The site on bacterial large ribosomal subunit protein uL23 poses a mixed chemical problem. Exposed aromatic rings and backbone groups lie beside an acidic helix, so an antibody Fv has to cover greasy surface while accommodating the charges next to it. Every structure and outcome here comes from computer prediction, and none is measured.

Target sequence: MAQHLRTPQDVVEKFWFTERTNMLQEDEGRYAFKVDLRANKAQIKNAIESIFKVKVDNVRVMNVPGKIRRVRVRAGSTPHWKKAIVKLKPGYTIEF

Starting Fv: VH: EVQLVESGGGLVKPGGSLRLSCAASGFTFSEYRMHWVRQTPEKRLEWVATISVKGKIKYFPDSVKGRFTISRDNAKNSLYLQMNSLRAEDTAVYYCARIDYDEEDDNFIGLAVWGQGTTVTVSS VL: DIVMTQTPLSLSVTPGQPASISCKSSQRPQLPWISKLLNWYLQKPGQSPQLLIYYVSNRASGVPDRFSGSGSGTDFTLKISRVEAEDVGVYYCMQLRRSSMTFGGGTKVEIK

Backbone model:
């Protein structure tokens, strides 16, 4: 599956600024991203370091379940997506 | 009603100092990142400061960095801009502004709430 | 440093006629969706700026559907399908970044 994740931009889709993530950044130096479902922690770390020219300390990932809704006559959900919480090594911030 | 009200503008000589205040009401002030934006006499809009929800992270453009500082008092629903070493080019109307978030995407929308502005004139 | 360049600097428009304003960014962002954090503001005479468009094309609450935004990458456009008297003012684009904000130079729209 690594073939379809050829560039860092294939791995990292977008950045979140929410009330919750503002507090995470301020208190813990952590940043939230939407990433490709197929990406592992190493791929996410390398992508973030490449895109933003930073050094990553650790990455936590979590699958965010889709919203449950009726699709036709059976129960279903919208597609899952993957959230990554990234902590940078001291002295680094993500600026864009 | 959501409201931002600036105060503290005035006439000041070059090299002087001035402190602006912004009183917030009608929303939970401590949950929002806050900003100062100024409008020059030429009608250019320039961002001048940002402060995080707890006040630990602050951003400034190079034009004011080292001369301006931003602070907040979440218990008093108040935002402040301390302006030191003022220059003629700092003459502007200063607005405080609240950035809003998309409820569904939980990401930035833009500066949806602005105060009426307070005028700072730096002149000999 | 990013620069947002607006054209034209001013427009004089007959009521009921269309208007179009261009906004161009000097830099392509590191992630494609960052370019989507583009706003349009209107400042009517004697008023504070007001948000018109966010995410390139989404109208803010209460904004009439005669306003539409489009664009991608570094090139963005605001269109007013039929200019009305209350649309007079200065229009600004703005690129929102995590640690900064950059406004365009403004476009004055007036009725002739």
């Amino acid at each position: 599956m690594a073939q379809h994740l050829r560039t860092p931009q294939d791995v990292v889709e977008k950045f979140w600024f929410t009330e919750r993530t503002n507090m995470l950044q301020e208190d813990e130096g952590r940043y939230a991203f939407k990433v490709d479902l197929r990406a592992n922690k190493a791929q996410i770390k390398n992508a973030i370091e490449s895109i933003f020219k930073v050094k990553v300390d650790n990455v936590r990932v979590m699958n965010v379940p889709g919203k449950i809704r009726r699709v036709r006559v059976r129960a279903g959900s919208t597609p899952h997506w993957k959230k990554a919480i990234v902590k940078l090594k001291p002295g680094y911030t993500i600026e864009f | 009603e959501v409201q931002l009200v600036e105060s503290g503008g005035g006439l000041v000589k070059p090299g002087g100092s001035l402190r602006l205040s912004c009183a917030a009401s009608g929303f939970t002030f401590s949950e929002y990142r806050m900003h100062w934006v100024r409008q020059t006499p030429e009608k250019r809009l320039e961002w001048v400061a940002t402060i995080s929800v707890k006040g630990k992270i602050k951003y400034f453009p190079d034009s004011v960095k080292g001369r301006f500082t931003i602070s907040r008092d979440n218990a008093k629903n108040s935002l402040y801009l301390q302006m030191n070493s003022l220059r003629a080019e700092d003459t502007a109307v200063y607005y405080c502004a609240r950035i809003d978030y998309d409820e569904e995407d939980d990401n930035f929308i833009g500066l949806a709430v602005w105060g009426q502005g307070t005028t700072v004139t730096v002149s000999s | 440093d990013i620069v947002m360049t607006q054209t034209p600097l001013s427009l004089s428009v007959t009521p009921g006629q269309p208007a179009s304003i261009s906004c161009k960014s000097s830099q392509r962002p590191q992630l494609p969706w960052i370019s989507k954090l583009l706003n349009w503001y209107l400042q009517k005479p004697g008023q504070s700026p007001q948000l018109l468009i966010y995410y390139v094309s989404n109208r803010a609450s209460g904004v009439p559907d005669r306003f539409s935004g489009s664009g991608s990458g570094t090139d963005f456009t605001l269109k007013i399908s039929r200019v009305e008297a209350e649309d007079v003012g200065v229009y600004y684009c703005m690129q929102l970044r995590r640690s900064s904000m950059t406004f365009g130079g403004g476009t004055k729209v007036e009725i002739k």

Residues are numbered sequentially along each chain, without an antibody numbering scheme. At the start, CDR-H2 faces the target helix carrying N22, E26 and D27, CDR-H3 runs along target K14 to T18, and the light-chain loops gather around target F15 and F96.

## Trial 1: CDR-H2 and CDR-L1

Heavy-chain K56->N / light-chain Q30->W ranks worse than the start, which remains the working design. The lysine forms a salt bridge with target D27 and a backbone hydrogen bond to E26, whereas asparagine finds no lasting partner. The tryptophan trades a backbone hydrogen bond to target Q9 for contact with I51 and F52. The pose also shifts, and heavy-chain S52 and K54 lose hydrogen bonds to target E26. A looser hold on the acidic helix is a plausible cause, but neither substitution is tested alone.

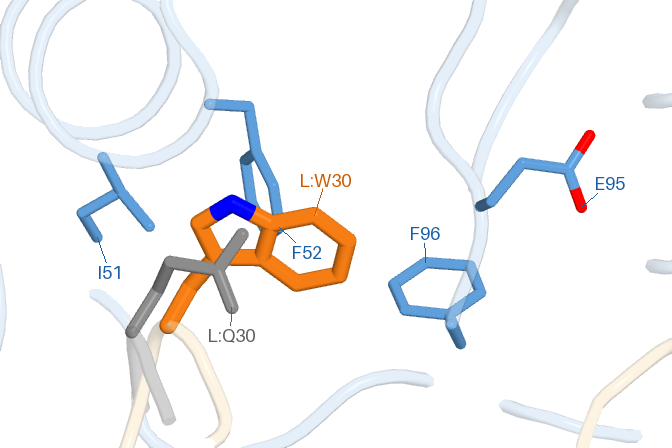
Light-chain Q30->W, with the old side chain gray, the new one orange, and target I51, F52, E95 and F96 blue. In every panel, a dashed line is a polar contact in that particular model; some don't hold up in repeat predictions, and the text doesn't count them.

## Trial 2: Heavy-chain 101

Heavy-chain Y101->I ranks about the same and is not kept. This CDR-H3 tyrosine lies against target F17 and T18 and hydrogen-bonds to N22. Isoleucine retains only the F17 contact, which suggests that a hydrophobic group is enough here and the hydroxyl adds little. An exposed hydrogen bond often just replaces one made to water.

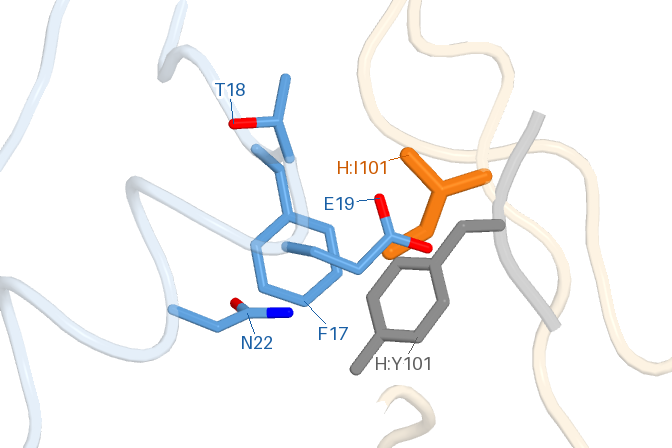
Heavy-chain Y101->I beside target F17, T18, E19 and N22.

## Trial 3: Light-chain 99

With light-chain S99->I the ranking is essentially unchanged, so serine stays. Its hydrogen bond from CDR-L3 to target E95 gives way to a glancing contact. Elsewhere, light-chain L37 reaches target F17 and light-chain R97 bonds to the backbone of target F96, while heavy-chain K54 loses some contact with the helix. These gains and losses may simply cancel.

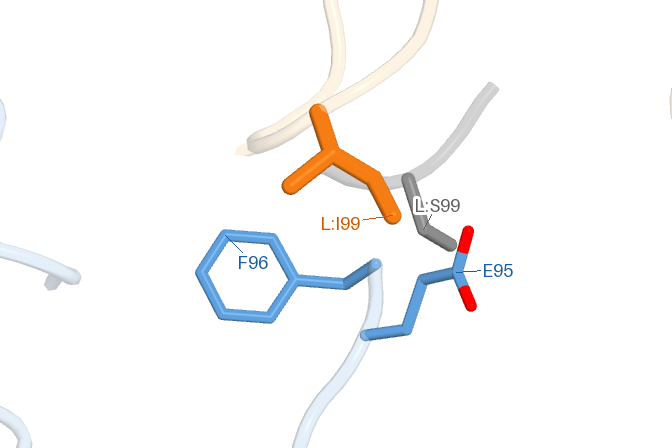
Light-chain S99->I near target E95 and F96.

## Trial 4: Heavy-chain 106

Heavy-chain D106->V ranks level with the working design and is set aside. The CDR-H3 aspartate rests against target T18. Valine instead meets W16 and F17 and makes a main-chain hydrogen bond with F17. A nonpolar residue beside aromatic ones looks attractive, but the new contacts bring no clear predicted benefit.

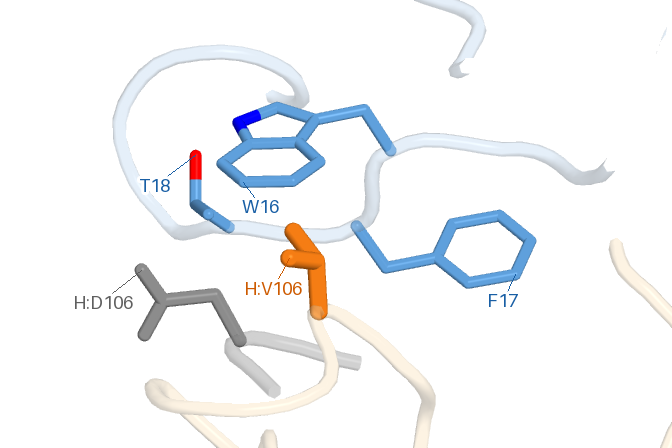
Heavy-chain D106->V alongside target W16, F17 and T18.

## Trial 5: Light-chain 33

Light-chain W33->L ranks worse, and tryptophan is retained. Its broad indole in CDR-L1 spans target K14, F15 and F96, a good match for aromatic rings and the aliphatic stem of a lysine. The leucine variant cannot be placed reliably, so there are no new contacts to compare. Loss of that large, flat surface is a reasonable guess at the cause.

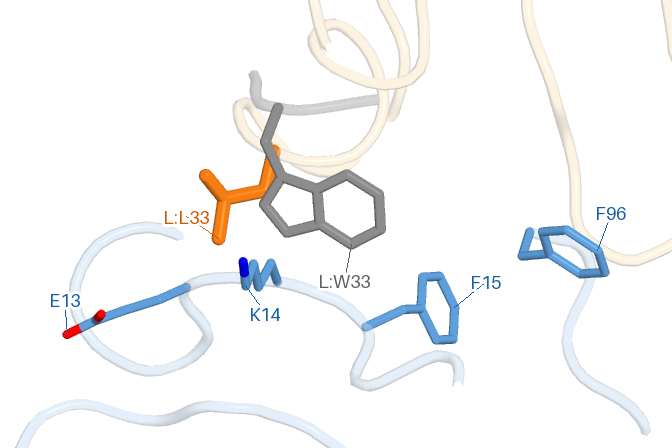
Light-chain W33->L with target E13, K14, F15 and F96.

## Trial 6: CDR-H2 and CDR-L3

Heavy-chain V53->L / light-chain R98->L ranks far better and becomes the working design. Where valine touches only target N22, the longer heavy-chain leucine reaches E19, N22 and M23, and its backbone hydrogen-bonds to E26.

On the light chain, arginine sits among target F15, F17, Y31 and F96, with hydrogen bonds to Q25 and the I94 backbone. Leucine gives up those bonds and the Y31 contact, but keeps the phenylalanines and the main-chain bond with F96. Neighbouring light-chain S99 now pairs with that backbone too. Leucine may cover the rings without the cost of partly burying a charge, although the gain could come from either substitution or both.

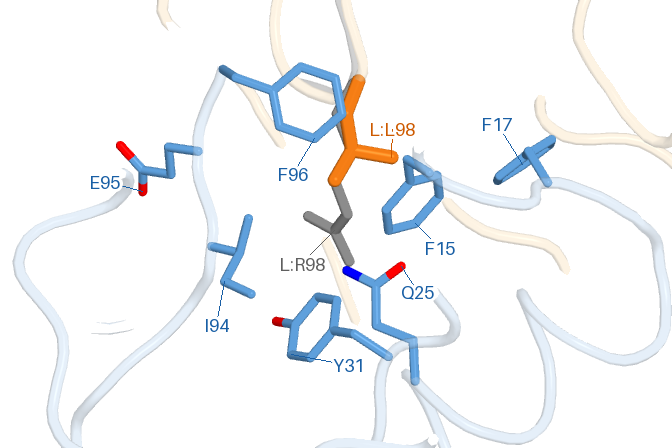
Light-chain R98->L among target F15, F17, Q25, Y31, I94, E95 and F96.

## Trial 7: Heavy-chain 57

The substitution heavy-chain I57->H ranks worse and is dropped. Isoleucine in CDR-H2 leans on target Q25 and E26, while histidine only grazes E26. Heavy-chain L53 and K54 also lose contact with target E19 and M23, respectively. Even polar side chains offer methylene groups to pack against, and a branched aliphatic residue seems to fit these better than an imidazole does.

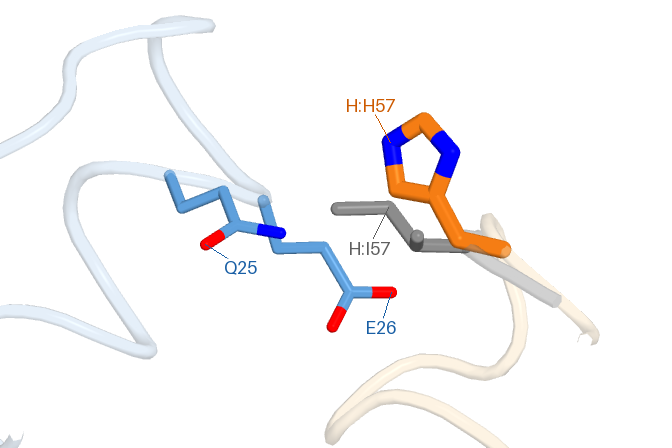
Heavy-chain I57->H next to target Q25 and E26.

## Trial 8: Heavy-chain 54 and light-chain 100

Together, heavy-chain K54->H / light-chain S100->I rank worse, and neither is carried forward. Histidine preserves the contacts with target M23 and E26 but, being shorter and mostly neutral, lacks the salt bridge to D27. Light-chain position 100 only brushes target F96 with either residue, yet light-chain L98 and S99 lose their main-chain bonds to it. The missing charge pair or the disturbed backbone pairing could each account for the result.

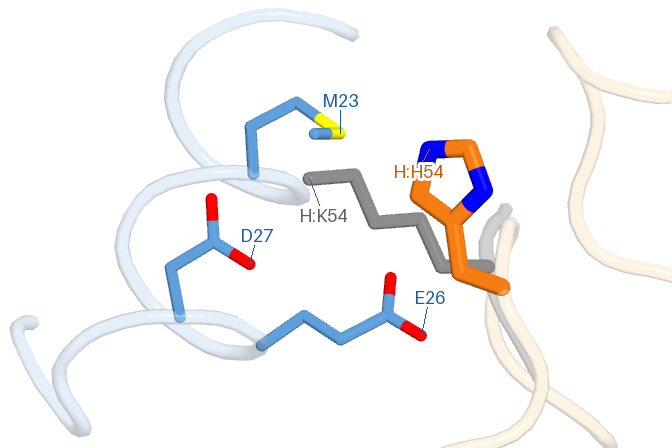
Heavy-chain K54->H facing target M23, E26 and D27.

## Trial 9: Heavy-chain 99

Heavy-chain I99->N ranks better and joins the working design. At this position near the base of CDR-H3, isoleucine has no persistent target contact, and asparagine only just reaches target F17. Heavy-chain Y101 gains contact with target T18, and light-chain W33 bonds to the backbone of target V12, while contacts with target E19, Q9 and F52 are lost. The direct contacts do not explain the improvement. An effect on how the loop sits is possible.

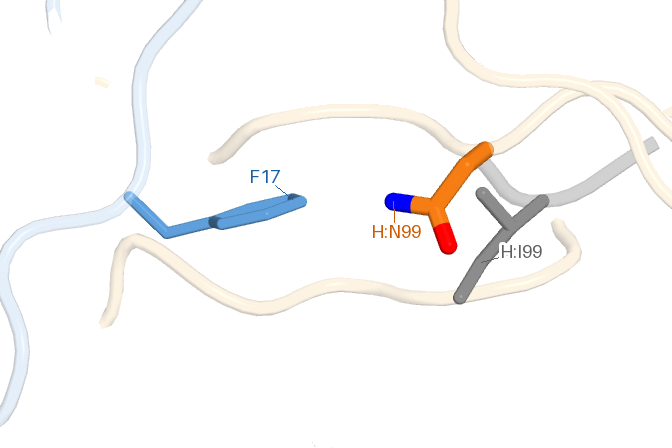
Heavy-chain I99->N near target F17.

## Trial 10: CDR-H1 and CDR-L1

Heavy-chain E31->H / light-chain W33->H ranks worse, leaving the working design as it is. The heavy-chain change looks helpful, replacing a like-charge approach to target E19 with a hydrogen bond. On the light chain, however, tryptophan contacts target E13, K14, F15 and F96 and bonds to the V12 and E13 backbone, whereas histidine touches only K14. Given trial 5, losing the indole is the likelier cause. The separate effect of heavy-chain H31 remains unknown.

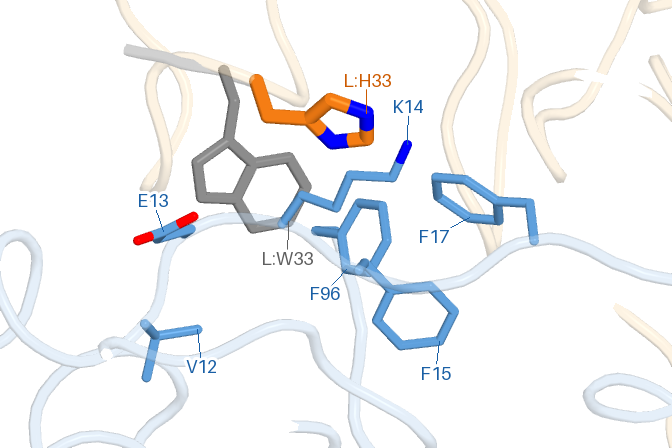
Light-chain W33->H with target V12, E13, K14, F15, F17 and F96.

## Trial 11: Heavy-chain 53

The design ranks worse with heavy-chain L53->F, so leucine stays. Phenylalanine keeps target N22 and M23 and adds E19, but the backbone hydrogen bond to E26 disappears. Light-chain W33 also loses its bond to target V12. The rigid ring may be too bulky to let CDR-H2 settle against the helix, even though it touches more of it.

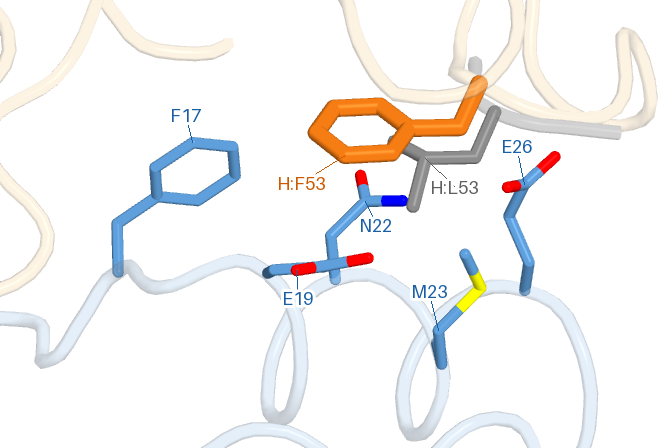
Heavy-chain L53->F beside target F17, E19, N22, M23 and E26.

## Trial 12: Heavy-chain 33

Heavy-chain R33->S ranks far worse and is discarded. This CDR-H1 arginine lies against target F17, and its long stem and flat, cationic head are both suited to an aromatic ring. Serine makes no stable contact. Heavy-chain Y101 also comes away from target F17, and other CDR-H3 contacts rearrange. The arginine probably helps enclose the ring and support the surrounding loops, a larger role than its modest footprint suggests.

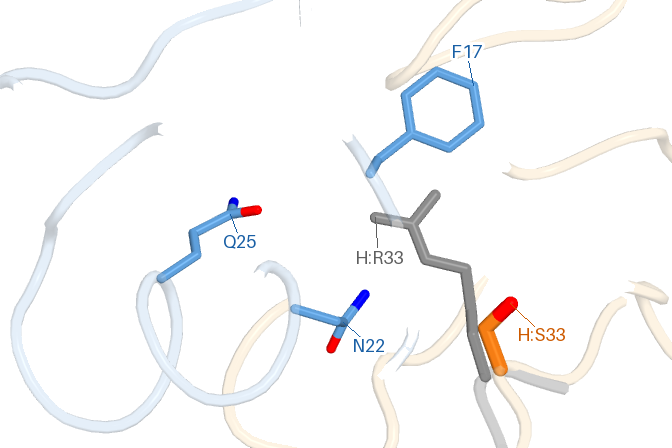
Heavy-chain R33->S with target F17, N22 and Q25.

## Trial 13: Position 33 in both chains

Heavy-chain R33->M / light-chain W33->Y ranks worse, and both original residues remain. Methionine preserves the contact with target F17, though heavy-chain Y101 again loses its own. Tyrosine holds target K14 and F15 but gives up E13, F96 and the hydrogen bonds to the target backbone. The smaller setback than with serine hints that a long side chain partly substitutes for arginine, but the paired change prevents a clean comparison.

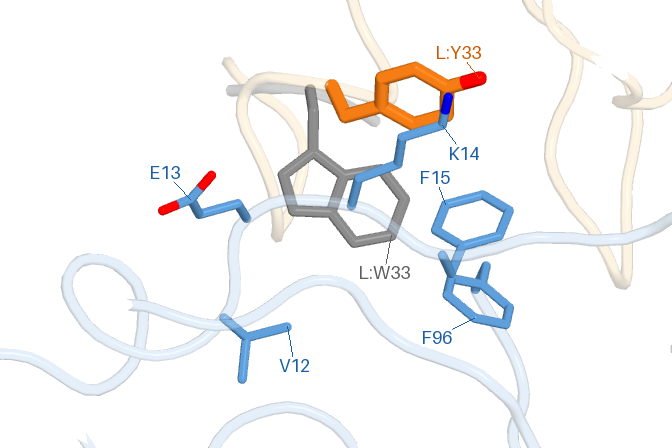
Light-chain W33->Y beside target V12, E13, K14, F15 and F96.

## Trial 14: Heavy-chain 53 and light-chain 98

Heavy-chain L53->V / light-chain L98->R, which restores the starting residues, ranks far worse. Valine keeps target M23 and the E26 backbone bond but loses N22. Arginine holds on to target F96 while leaving F15 and F17, and heavy-chain R33 loses target F17 as well. This supports the lesson of trial 6 with heavy-chain N99 now present, still without separating the two leucines. Both are retained.

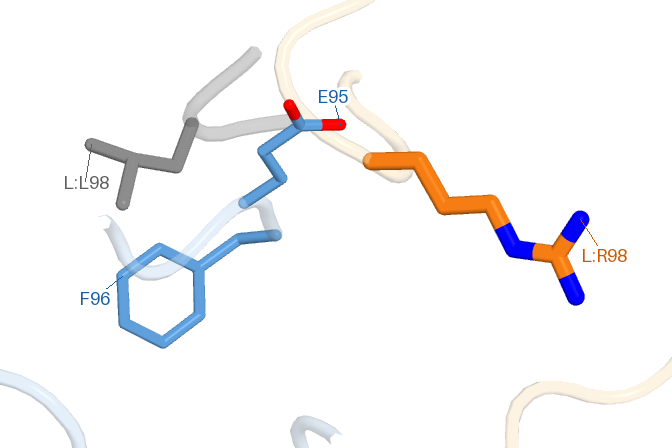
Light-chain L98->R near target E95 and F96, with the old binder overlaid on the new pose.

## Trial 15: Heavy-chain 107

Heavy-chain N107->D ranks worse and is not adopted. The CDR-H3 asparagine touches target F17 and hydrogen-bonds to its backbone. Aspartate forms a salt bridge with target K14 instead. It has nearly the same shape but no side-chain hydrogen bond donor, and the new charge pair apparently does not repay what is lost at F17.

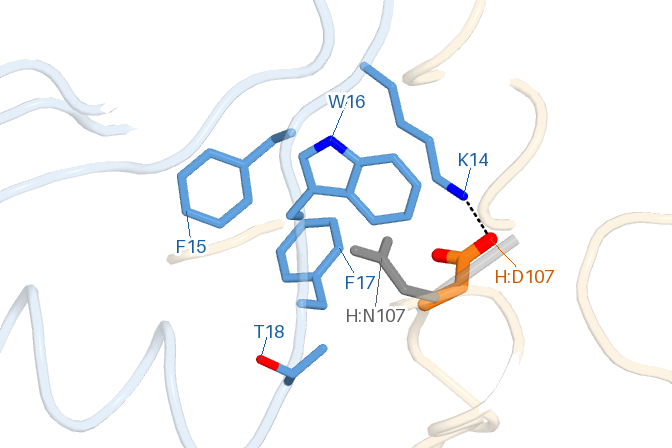
Heavy-chain N107->D along target K14, F15, W16, F17 and T18.

## Trial 16: Heavy-chain 106 again

Heavy-chain D106->G ranks better and is carried forward. In the working design the aspartate pairs with target K14. Glycine gives that up for a main-chain hydrogen bond with F17. Heavy-chain E103 now meets target T18 and the E19 backbone, and heavy-chain F108 reaches target F96. Valine makes the same kind of bond to F17 in trial 4 without a gain, so that bond alone is an unlikely explanation. Glycine's conformational freedom may let the whole loop fit more closely, although the two trials start from different designs.

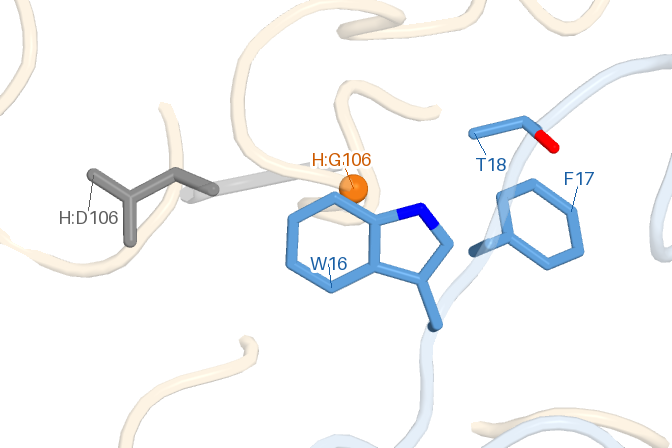
Heavy-chain D106->G beside target W16, F17 and T18, with the old binder superimposed on the new pose.

The best design overall carries heavy-chain V53->L / I99->N / D106->G and light-chain R98->L. It ranks far better than the start, and its interface is predicted with confidence.

Final Fv: VH: EVQLVESGGGLVKPGGSLRLSCAASGFTFSEYRMHWVRQTPEKRLEWVATISLKGKIKYFPDSVKGRFTISRDNAKNSLYLQMNSLRAEDTAVYYCARNDYDEEDGNFIGLAVWGQGTTVTVSS VL: DIVMTQTPLSLSVTPGQPASISCKSSQRPQLPWISKLLNWYLQKPGQSPQLLIYYVSNRASGVPDRFSGSGSGTDFTLKISRVEAEDVGVYYCMQLRLSSMTFGGGTKVEIK

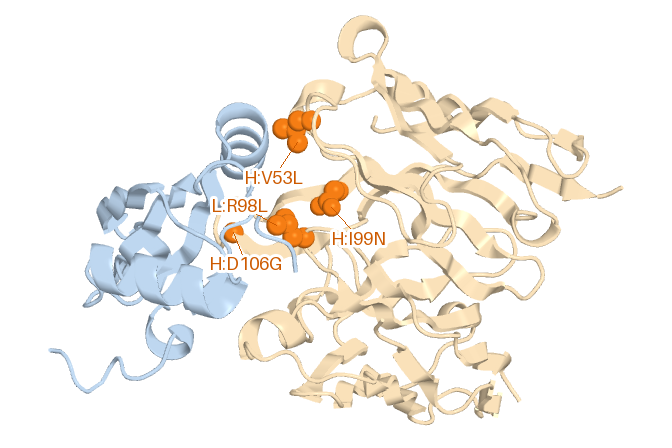
The whole final complex, with the target pale blue, the binder pale orange and the side chains that differ from the start as orange spheres.

The predictions favor a binder that covers target F15, F17 and F96, using tryptophan at light-chain 33, arginine at heavy-chain 33 and leucine at light-chain 98. That leucine is supported only jointly with leucine at heavy-chain 53. Along the acidic helix, they favor medium-sized aliphatic residues at heavy-chain 53 and 57, with the CDR-H2 backbone bonded to target E26. Lysines at heavy-chain 54 and 56 appear to suit target D27, though the evidence comes from paired substitutions. In CDR-H3 the preferred residues are asparagine at 99 and 107 and glycine at 106, while heavy-chain 101 and light-chain 99 tolerate isoleucine in the starting design.

For predicted binding, avoid shrinking position 33 in either chain, putting phenylalanine at heavy-chain 53 or histidine at heavy-chain 57, and exchanging the amide at heavy-chain 107 for a carboxylate.